# Mutating an antibody Fv against a Paenibacillus mRNA interferase

The target is an mRNA interferase from Paenibacillus, a member of a family of RNA-cleaving enzymes.

Target sequence: MSLVMERRGAEAKTIKRMEVWEVDLPAGDGSVQGGHRPCVVISNDMGNKYSPVVIVVPLTSSKLKKRMPTHVFVDANECGVFNDSTALCEQVLTVKKERLQYKIFEMPKNYIGKIRNAINISLSL

Starting heavy-chain and light-chain variable domains: VH: QITLKESGPTLVKPTQTLTLTCTFSGFSLSEEKYRDSWIRQPPGKALEWLALISSNDNKQNNPSLKSRLTVTKDTSKNQVVLTMTNMDPVDTATYYCARIDKNSGFAYWGQGTLVTVSS VL: DIQMTQSPSSLSTSVGDRVTITCRASQGVDDYLAWYQQKPGKAPKLLIYEASNLQSGVASRFSGSGSGTDFTFTISSLQPEDVATYFCQQSELTPATFGQGTKLEIK

Folding the sequences together gives this model.
Amino acid sequence: MSLVMERRGAEAKTIKRMEVWEVDLPAGDGSVQGGHRPCVVISNDMGNKYSPVVIVVPLTSSKLKKRMPTHVFVDANECGVFNDSTALCEQVLTVKKERLQYKIFEMPKNYIGKIRNAINISLSL
Amino acid sequence: QITLKESGPTLVKPTQTLTLTCTFSGFSLSEEKYRDSWIRQPPGKALEWLALISSNDNKQNNPSLKSRLTVTKDTSKNQVVLTMTNMDPVDTATYYCARIDKNSGFAYWGQGTLVTVSS
Amino acid sequence: DIQMTQSPSSLSTSVGDRVTITCRASQGVDDYLAWYQQKPGKAPKLLIYEASNLQSGVASRFSGSGSGTDFTFTISSLQPEDVATYFCQQSELTPATFGQGTKLEIK
Repeated sequence: MSLVMERRGAEAKTIKRMEVWEVDLPAGDGSVQGGHRPCVVISNDMGNKYSPVVIVVPLTSSKLKKRMPTHVFVDANECGVFNDSTALCEQVLTVKKERLQYKIFEMPKNYIGKIRNAINISLSL
Repeated sequence: QITLKESGPTLVKPTQTLTLTCTFSGFSLSEEKYRDSWIRQPPGKALEWLALISSNDNKQNNPSLKSRLTVTKDTSKNQVVLTMTNMDPVDTATYYCARIDKNSGFAYWGQGTLVTVSS
Repeated sequence: DIQMTQSPSSLSTSVGDRVTITCRASQGVDDYLAWYQQKPGKAPKLLIYEASNLQSGVASRFSGSGSGTDFTFTISSLQPEDVATYFCQQSELTPATFGQGTKLEIK
């Protein structure tokens, strides 16, 4: 076995803020979202580059009966995806990078303000 | 009232590029929000999603077909266009254009056009 | 890709019978699951969207249920015009994927 074969697994994920990834979350507990689901990366890109973890919020079905001010509507047309969804900014999670499976899409930049506002509401900032 | 119609060649040779056009009636591509897709069905087989384009010109292609696909729109002609390079006999299928209504389903379909790829 | 597995692959039953078709996703798709009817030589027709919502203009004998990975499509009382192939489709992840279909016939 050659030394070249030992390097084939060195391919690293590049993870950026506002990217939506399929994430393998721990099993849910009550209203807490779990399992494989899309999550938007909200951590800054210095942390995303150098830390073993990232900070995310999960996305779920857009047909929630009761909306909260911590929910951000994610428009399928603006994002170029099949479905509208909702980012649950009250469910801020820290996950190891290895739990991010694949990049699905990147939210347009105009969502940064919306996500920030919803997080501020969640944390009384 | 909204209708979709596919048009383009019905026979192509291997390695050629296929160009299909979906023309919309009863709806303006310049005035509304939409998410339109190309979907194909080989004879006797399951449907396969190919590509999506939104009114904001956001696009996704099926990763299994990678750079073979280009989807564009021409709002002045009310058309969405699929280009698929390097055609092969396995690409023989009925090609549909379809539109997602406001939720998760393809509510509107064209009648489909059979494209045969053979020497 | 999310693999969609339908059961049964074909079904033959009588007018007035209840028909049940199942669809299993290889991973969770929330409720982003649709059901279609397709007759020979025709485009698919959307029956159910988001797992359980009846599309406008579709007969009330059609229904859907489920979430996550396991979904059920039901025809409460089979009619002669319901002879067709039925497909499930997920749109949780790109690429959207379709089941192989269930061919429904009348004895």

Every structure and outcome here is a computed prediction, and none has been measured. Numbering runs sequentially along each chain, not by an antibody scheme.

The site comprises a short target helix, A76 to C79, and the following loop, G80 to D84, along with neighboring strands and loops. At the start, heavy-chain W49, L52, I100 and F106 and light-chain S91 and A96 surround target F82. The heavy chain also meets the helix, while the light chain reaches target R37, P38, S61 and I104. The baseline is the best design so far, and each mutant is built from it.

## Heavy-chain I100R; light-chain S91T

For this mutant, binding is predicted to be worse. Both original residues lie against target F82, and light-chain S91 also hydrogen-bonds to target N83. A charged arginine may suit that aromatic neighborhood poorly, but the mutant has no reliable placement to inspect. The baseline stays.

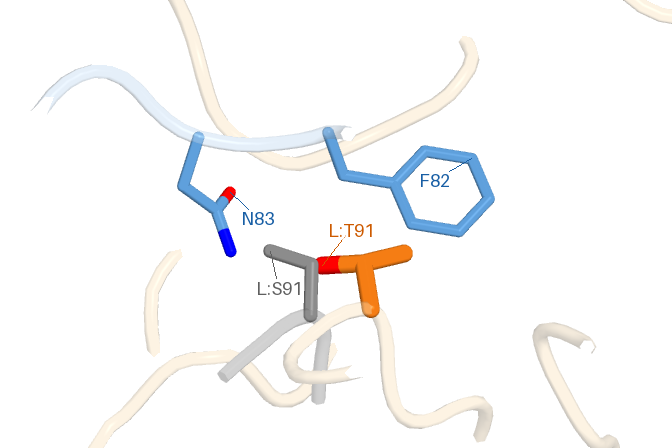
Light-chain S91T near target F82 and N83, with the old side chain gray, the new one orange and target residues blue. Each close-up shows one of several predicted models, with close polar atoms joined by dashes; a bond that most other predictions lack is treated as absent in the text.

## Heavy-chain R35A and I100S

Taken as a pair, R35A and I100S appear binding-neutral in the prediction. Heavy-chain A35 still touches target N77 but lacks arginine's hydrogen bond to the target F82 backbone, and heavy-chain S100 leaves F82. The binder shifts, and new heavy-chain hydrogen bonds to the backbone of target E78 and C79 may compensate. Neither mutation is kept.

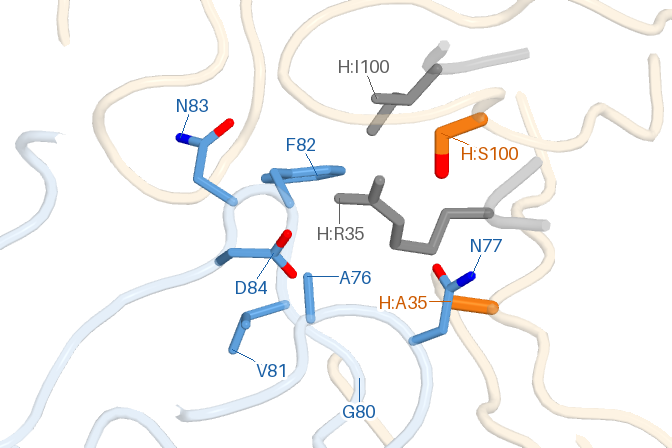
Heavy-chain R35A and I100S near target A76, N77 and F82.

## Heavy-chain L52K and S104Y; light-chain Y32F and A96G

With these mutations present, the binder's hold is expected to loosen greatly. In the baseline, heavy-chain L52 and light-chain A96 flank target F82, light-chain Y32 rests on target S61 and N83, and heavy-chain S104 grazes N83. Adding charge and removing a methyl group beside F82 could spoil its pocket, though no dependable complex emerges to show this. The set is dropped.

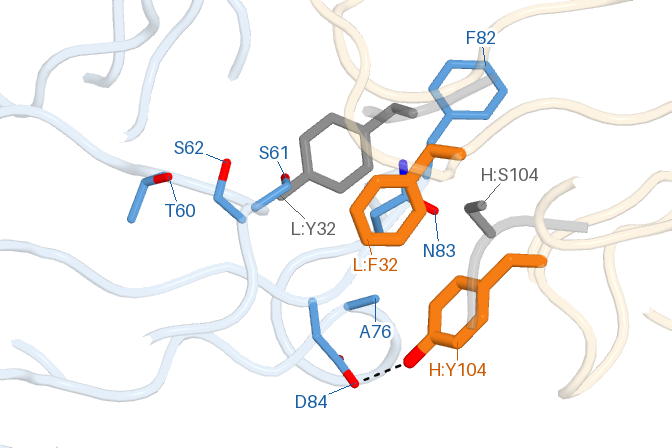
Light-chain Y32F and heavy-chain S104Y near target S61, F82 and N83.

## Heavy-chain Y34H, I100N and N103T

The computed verdict on this trio is roughly neutral. Heavy-chain position 34 stays marginal, T103 has no lasting contact, and N100 and F106 both come away from target F82. In the shifted complex, a salt bridge from heavy-chain K33 to target E78 may offset the lost packing. The baseline is unchanged.

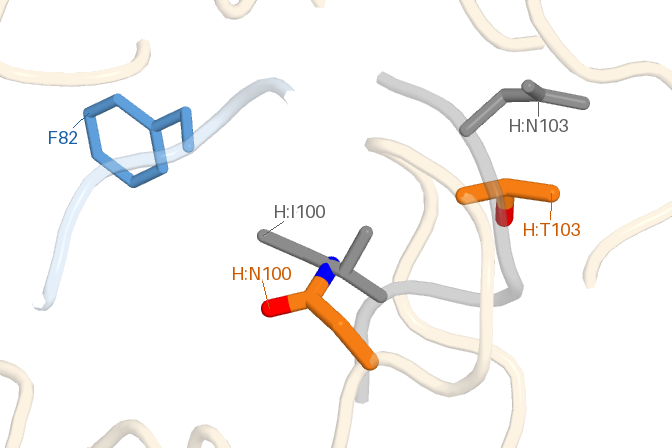
Heavy-chain N103T and I100N near target F82.

## Heavy-chain S54G, I100S and F106M; light-chain A96L

Versus the baseline, this mutant is predicted to bind about equally well. Heavy-chain G54 loses serine's hydrogen bond to the target N77 backbone, and heavy-chain S100 and M106 largely leave target F82. Light-chain L96 maintains contact with that ring, perhaps filling vacated space as the binder shifts. Nothing is carried forward.

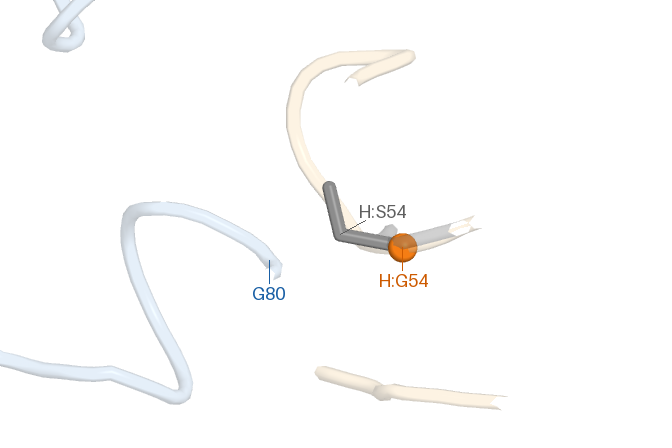
Heavy-chain S54G near target G80, with the old binder overlaid on the new pose.

## Heavy-chain K33D, N56K, Q60M and S104G

For this mutant, the modelled interface binds better. Heavy-chain M60 exchanges glutamine's hydrogen bond to the target G80 backbone for packing along G80, V81 and F82, a stretch that plausibly suits a flexible, nonpolar side chain. Heavy-chain K56 settles against target N77, while heavy-chain G104 stays peripheral.

Heavy-chain D33 gives up lysine's salt bridge with target D75 and hydrogen-bonds to N77, although it approaches the like-charged D84. Light-chain G28 gains a backbone hydrogen bond to target Y102. No single mutation can be credited, and all four enter the baseline.

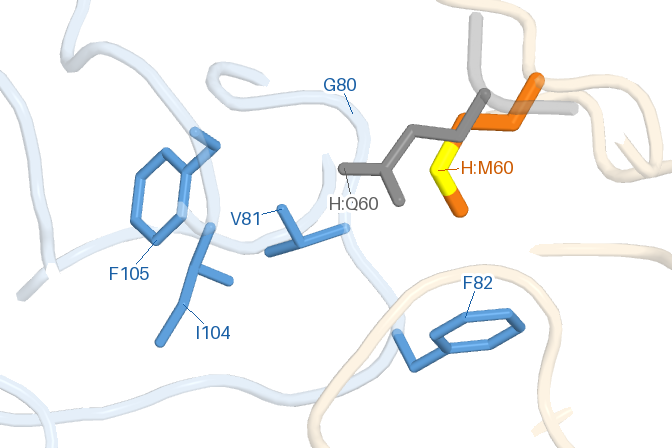
Heavy-chain Q60M near target G80, V81 and F82.

## Heavy-chain R35M and I100Y; light-chain E92W

Taken together, these mutations appear to disfavor binding in the prediction. Heavy-chain M35 loses arginine's hydrogen bonds to target N77 and the F82 backbone. Heavy-chain Y100 adds one to target N83, and light-chain W92 removes a negative charge near target E22, but these apparently fail to compensate as the binder shifts. The baseline stays.

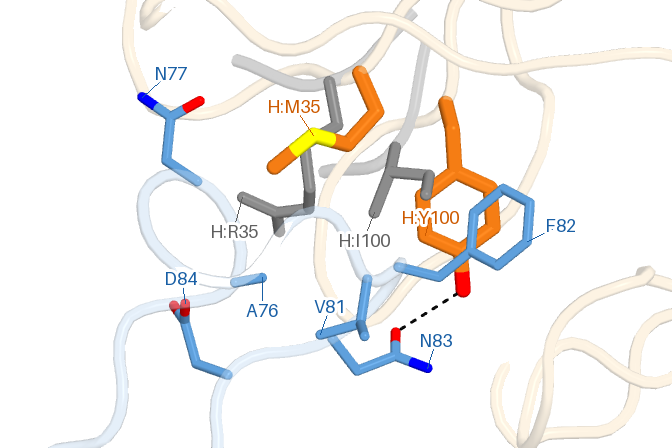
Heavy-chain R35M and I100Y near target N77, F82 and N83.

## Heavy-chain R35Y; light-chain D30W and E92W

With this set in place, the hold is expected to weaken sharply. It replaces the hydrogen-bonding heavy-chain arginine and two light-chain acids that lie against target R37, P38 and I104. Three bulky aromatics may not fit, but the placement is too uncertain to tell. None is kept.

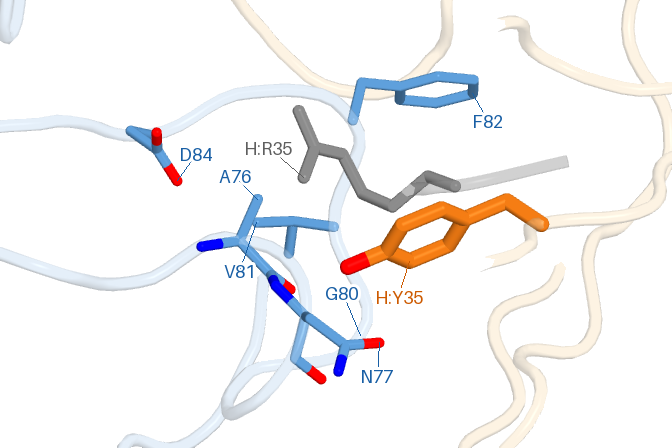
Heavy-chain R35Y near target A76, N77 and F82.

## Heavy-chain R35K and M60Q; light-chain L93H

The predicted verdict here is a large loss. Heavy-chain K35 keeps the charge but not arginine's hydrogen bonds, suggesting that charge alone is no substitute. As the binder shifts, heavy-chain Q60 leaves the target loop for I104, and light-chain H93 loses leucine's contact with target Y102. The mutant is set aside.

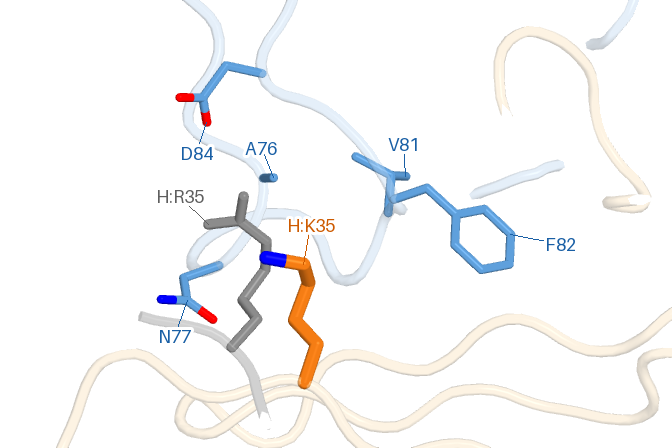
Heavy-chain R35K near target N77, V81 and F82.

## Heavy-chain Y34V, R35K and S54A; light-chain E50L

Versus the baseline, this is predicted to be a much weaker binder. Heavy-chain K35 and A54 still touch the target but lose their predecessors' hydrogen bonds to target N77 and F82. These losses seem the likelier cause, since heavy-chain position 34 and light-chain position 50 only skim the surface before and after. The baseline stands.

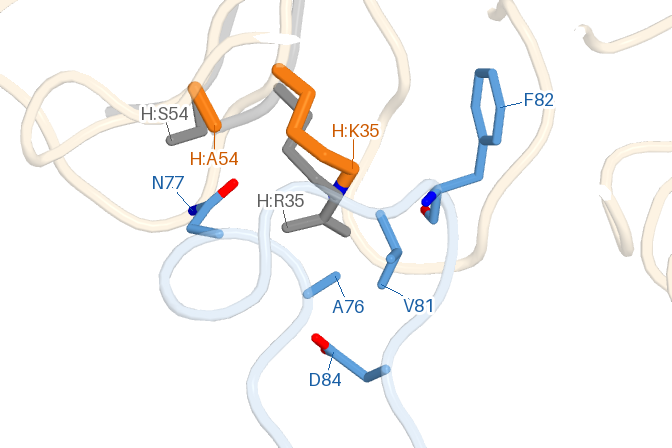
Heavy-chain R35K and S54A near target A76, N77 and F82.

## Heavy-chain S54G, N58G and F106M; light-chain Y32S

For this mutant, computed binding is about the same. The heavy-chain glycines surrender hydrogen bonds to the backbone of target N77 and E78, and light-chain S32 loses tyrosine's packing. Heavy-chain M106 stays on target F82. The binder moves and heavy-chain R35 gains a hydrogen bond to the target V81 backbone, possibly balancing the losses. The set is not adopted.

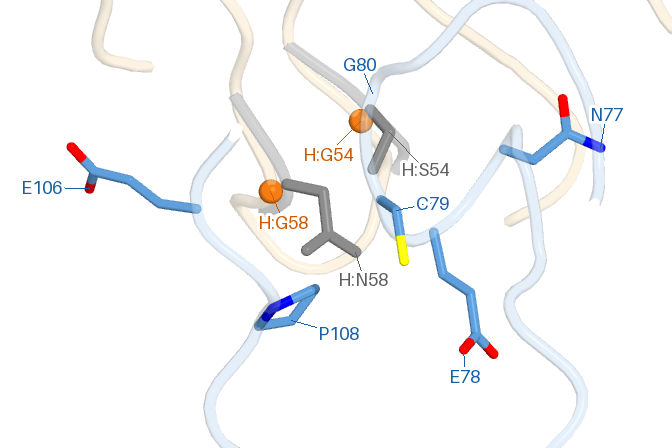
Heavy-chain N58G and S54G near target N77 to G80, with the old binder overlaid on the new pose.

## Heavy-chain L52T and S54H; light-chain Q27H

Taken as a group, these mutations are predicted to favor binding. Heavy-chain H54 spans target N77 and G80 and hydrogen-bonds to the backbone of V81 instead of N77. Its larger ring may fill this space better than serine, even as heavy-chain T52 retreats from target F82. Light-chain H27 preserves contact with target Y102. All three join the baseline.

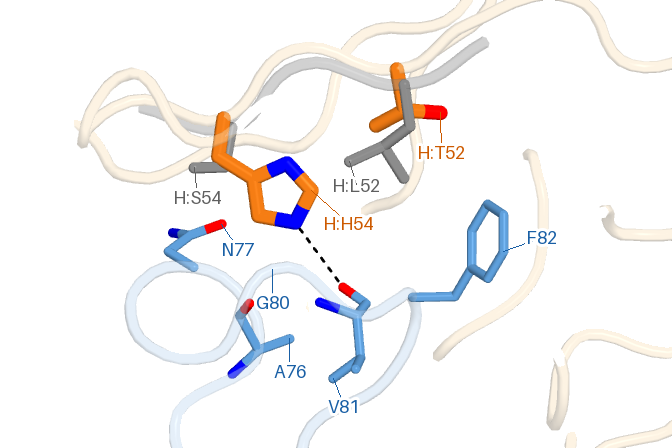
Heavy-chain S54H and L52T near target N77, G80, V81 and F82.

## Heavy-chain Y34H, R35Y and N58S; light-chain D30P

Given these mutations, the binder's hold is expected to loosen markedly. Heavy-chain R35 now forms a salt bridge with target D84 as well as its F82 backbone bond, and tyrosine loses both. Light-chain P30 forfeits a salt bridge to target R37, though light-chain D31 picks one up. Heavy-chain H34 makes no stable contact, while Y35 and S58 bond to the target N77 backbone, apparently too little recompense. The baseline stays.

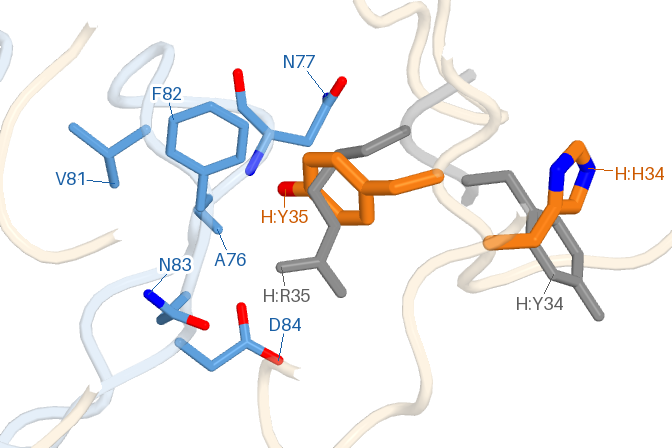
Heavy-chain R35Y and Y34H near target N77, F82 and D84.

## Heavy-chain H54G and N58G; light-chain A96I

The computed verdict on this set is a large loss. Heavy-chain G54 gives up histidine's packing and hydrogen bond, although G58 bonds to the target helix through its backbone. Light-chain I96 remains on target F82, but the binder shifts and light-chain H27 and G28 leave target Y102. The same glycines appeared in a neutral mutant, so the cost may come from losing histidine rather than serine, or from the branched isoleucine. None is retained.

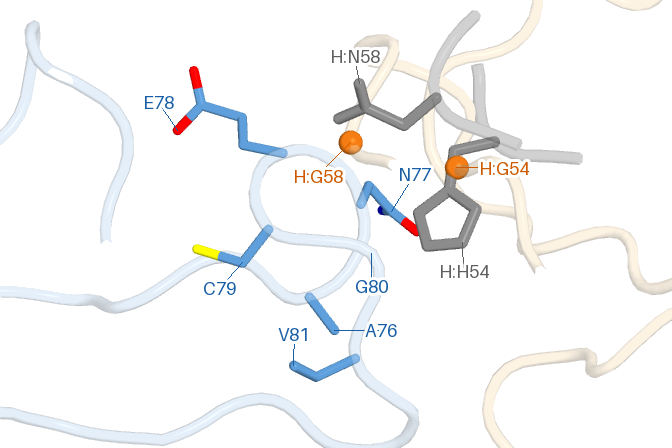
Heavy-chain N58G and H54G near target N77, E78, G80 and V81.

## Heavy-chain H54L; light-chain S91I

Versus the baseline, this pair is predicted to give the stronger binder. Heavy-chain L54 covers target N77 and G80 without histidine's hydrogen bond, suggesting that filling the space matters more. Light-chain I91 sets a nonpolar side chain against target F82 and hydrogen-bonds to N83 through its own backbone. Light-chain E92 also gains a hydrogen bond to target Y102. Both mutations are kept, with their separate shares unknown.

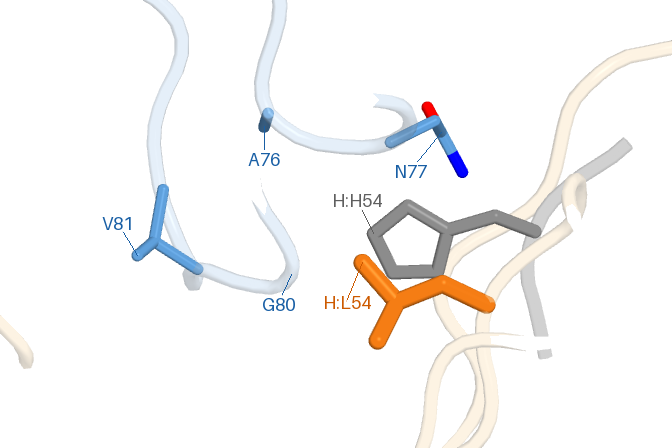
Heavy-chain H54L near target N77, G80 and V81.

## Heavy-chain R35P; light-chain A96S

For this mutant, predicted binding is far worse. Proline cannot reproduce arginine's bonds to target F82 and D84, and serine brings a hydroxyl where alanine meets the F82 ring. Either could contribute, but no trustworthy complex is modelled. The baseline stands.

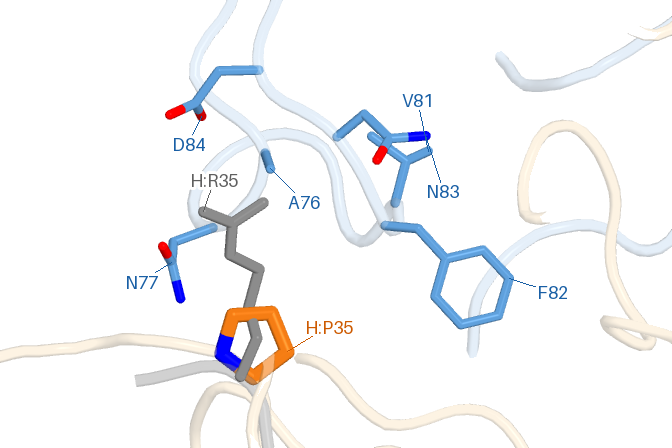
Heavy-chain R35P near target A76, F82 and D84, with the mutant overlaid on the earlier design's pose.

## Heavy-chain R35S and N61F; light-chain H27D and L93G

Taken together, these mutations are predicted to disfavor binding strongly. Heavy-chain S35 no longer holds the target, and light-chain G93 loses leucine's contact with target Y102, so both chains plausibly lose grip. Light-chain D27 still meets Y102, and heavy-chain position 61 has no lasting contact either way. The set is dropped.

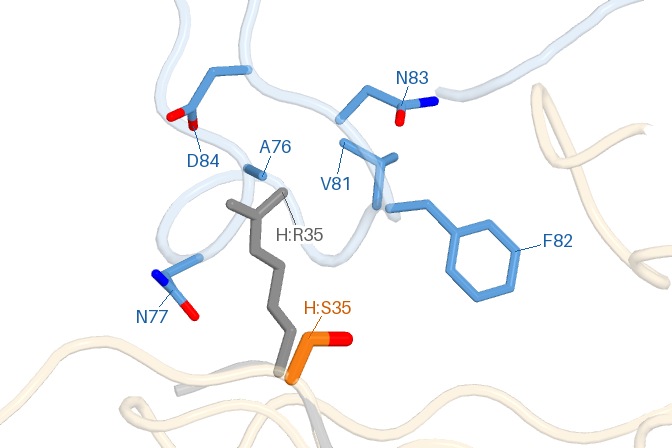
Heavy-chain R35S near target A76, F82 and D84.

## The resulting design

The best design carries heavy-chain K33D, L52T, S54L, N56K, Q60M and S104G with light-chain Q27H and S91I. It is predicted to bind far better than the start, with a confidently modelled interface.

Final sequence: VH: QITLKESGPTLVKPTQTLTLTCTFSGFSLSEEDYRDSWIRQPPGKALEWLATILSKDNKMNNPSLKSRLTVTKDTSKNQVVLTMTNMDPVDTATYYCARIDKNGGFAYWGQGTLVTVSS VL: DIQMTQSPSSLSTSVGDRVTITCRASHGVDDYLAWYQQKPGKAPKLLIYEASNLQSGVASRFSGSGSGTDFTFTISSLQPEDVATYFCQQIELTPATFGQGTKLEIK

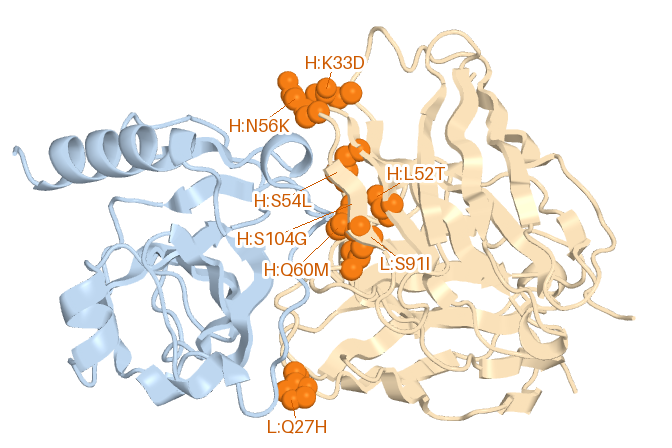
The whole final complex, with the target pale blue, the binder pale orange and side chains that differ from the start as orange spheres.

## What this target wants from a binder

Because every mutant combines changes, preferences at single positions are inferences. The predictions favor a nonpolar enclosure for target F82, built from heavy-chain W49, M60 and I100 and light-chain I91 and A96. Along target N77 to G80, they favor a medium-sized side chain such as leucine at heavy-chain 54, with hydrogen-bonding S55 and N58 beside it. On the strands, they favor light-chain H27 and L93 against target Y102, and acidic light-chain D30 beside target R37.

They also favor arginine at heavy-chain 35, where it reaches both the target F82 backbone and D84. Alanine is tolerated in one early combination, but every later mutant replacing this arginine fares worse, even those with lysine.

The predictions argue against positive charge at heavy-chain 52 or 100, glycine or serine at light-chain 96, and tryptophan at light-chain 92. Small polar residues at heavy-chain 100 are tolerated, but bring no predicted gain in the combinations tried.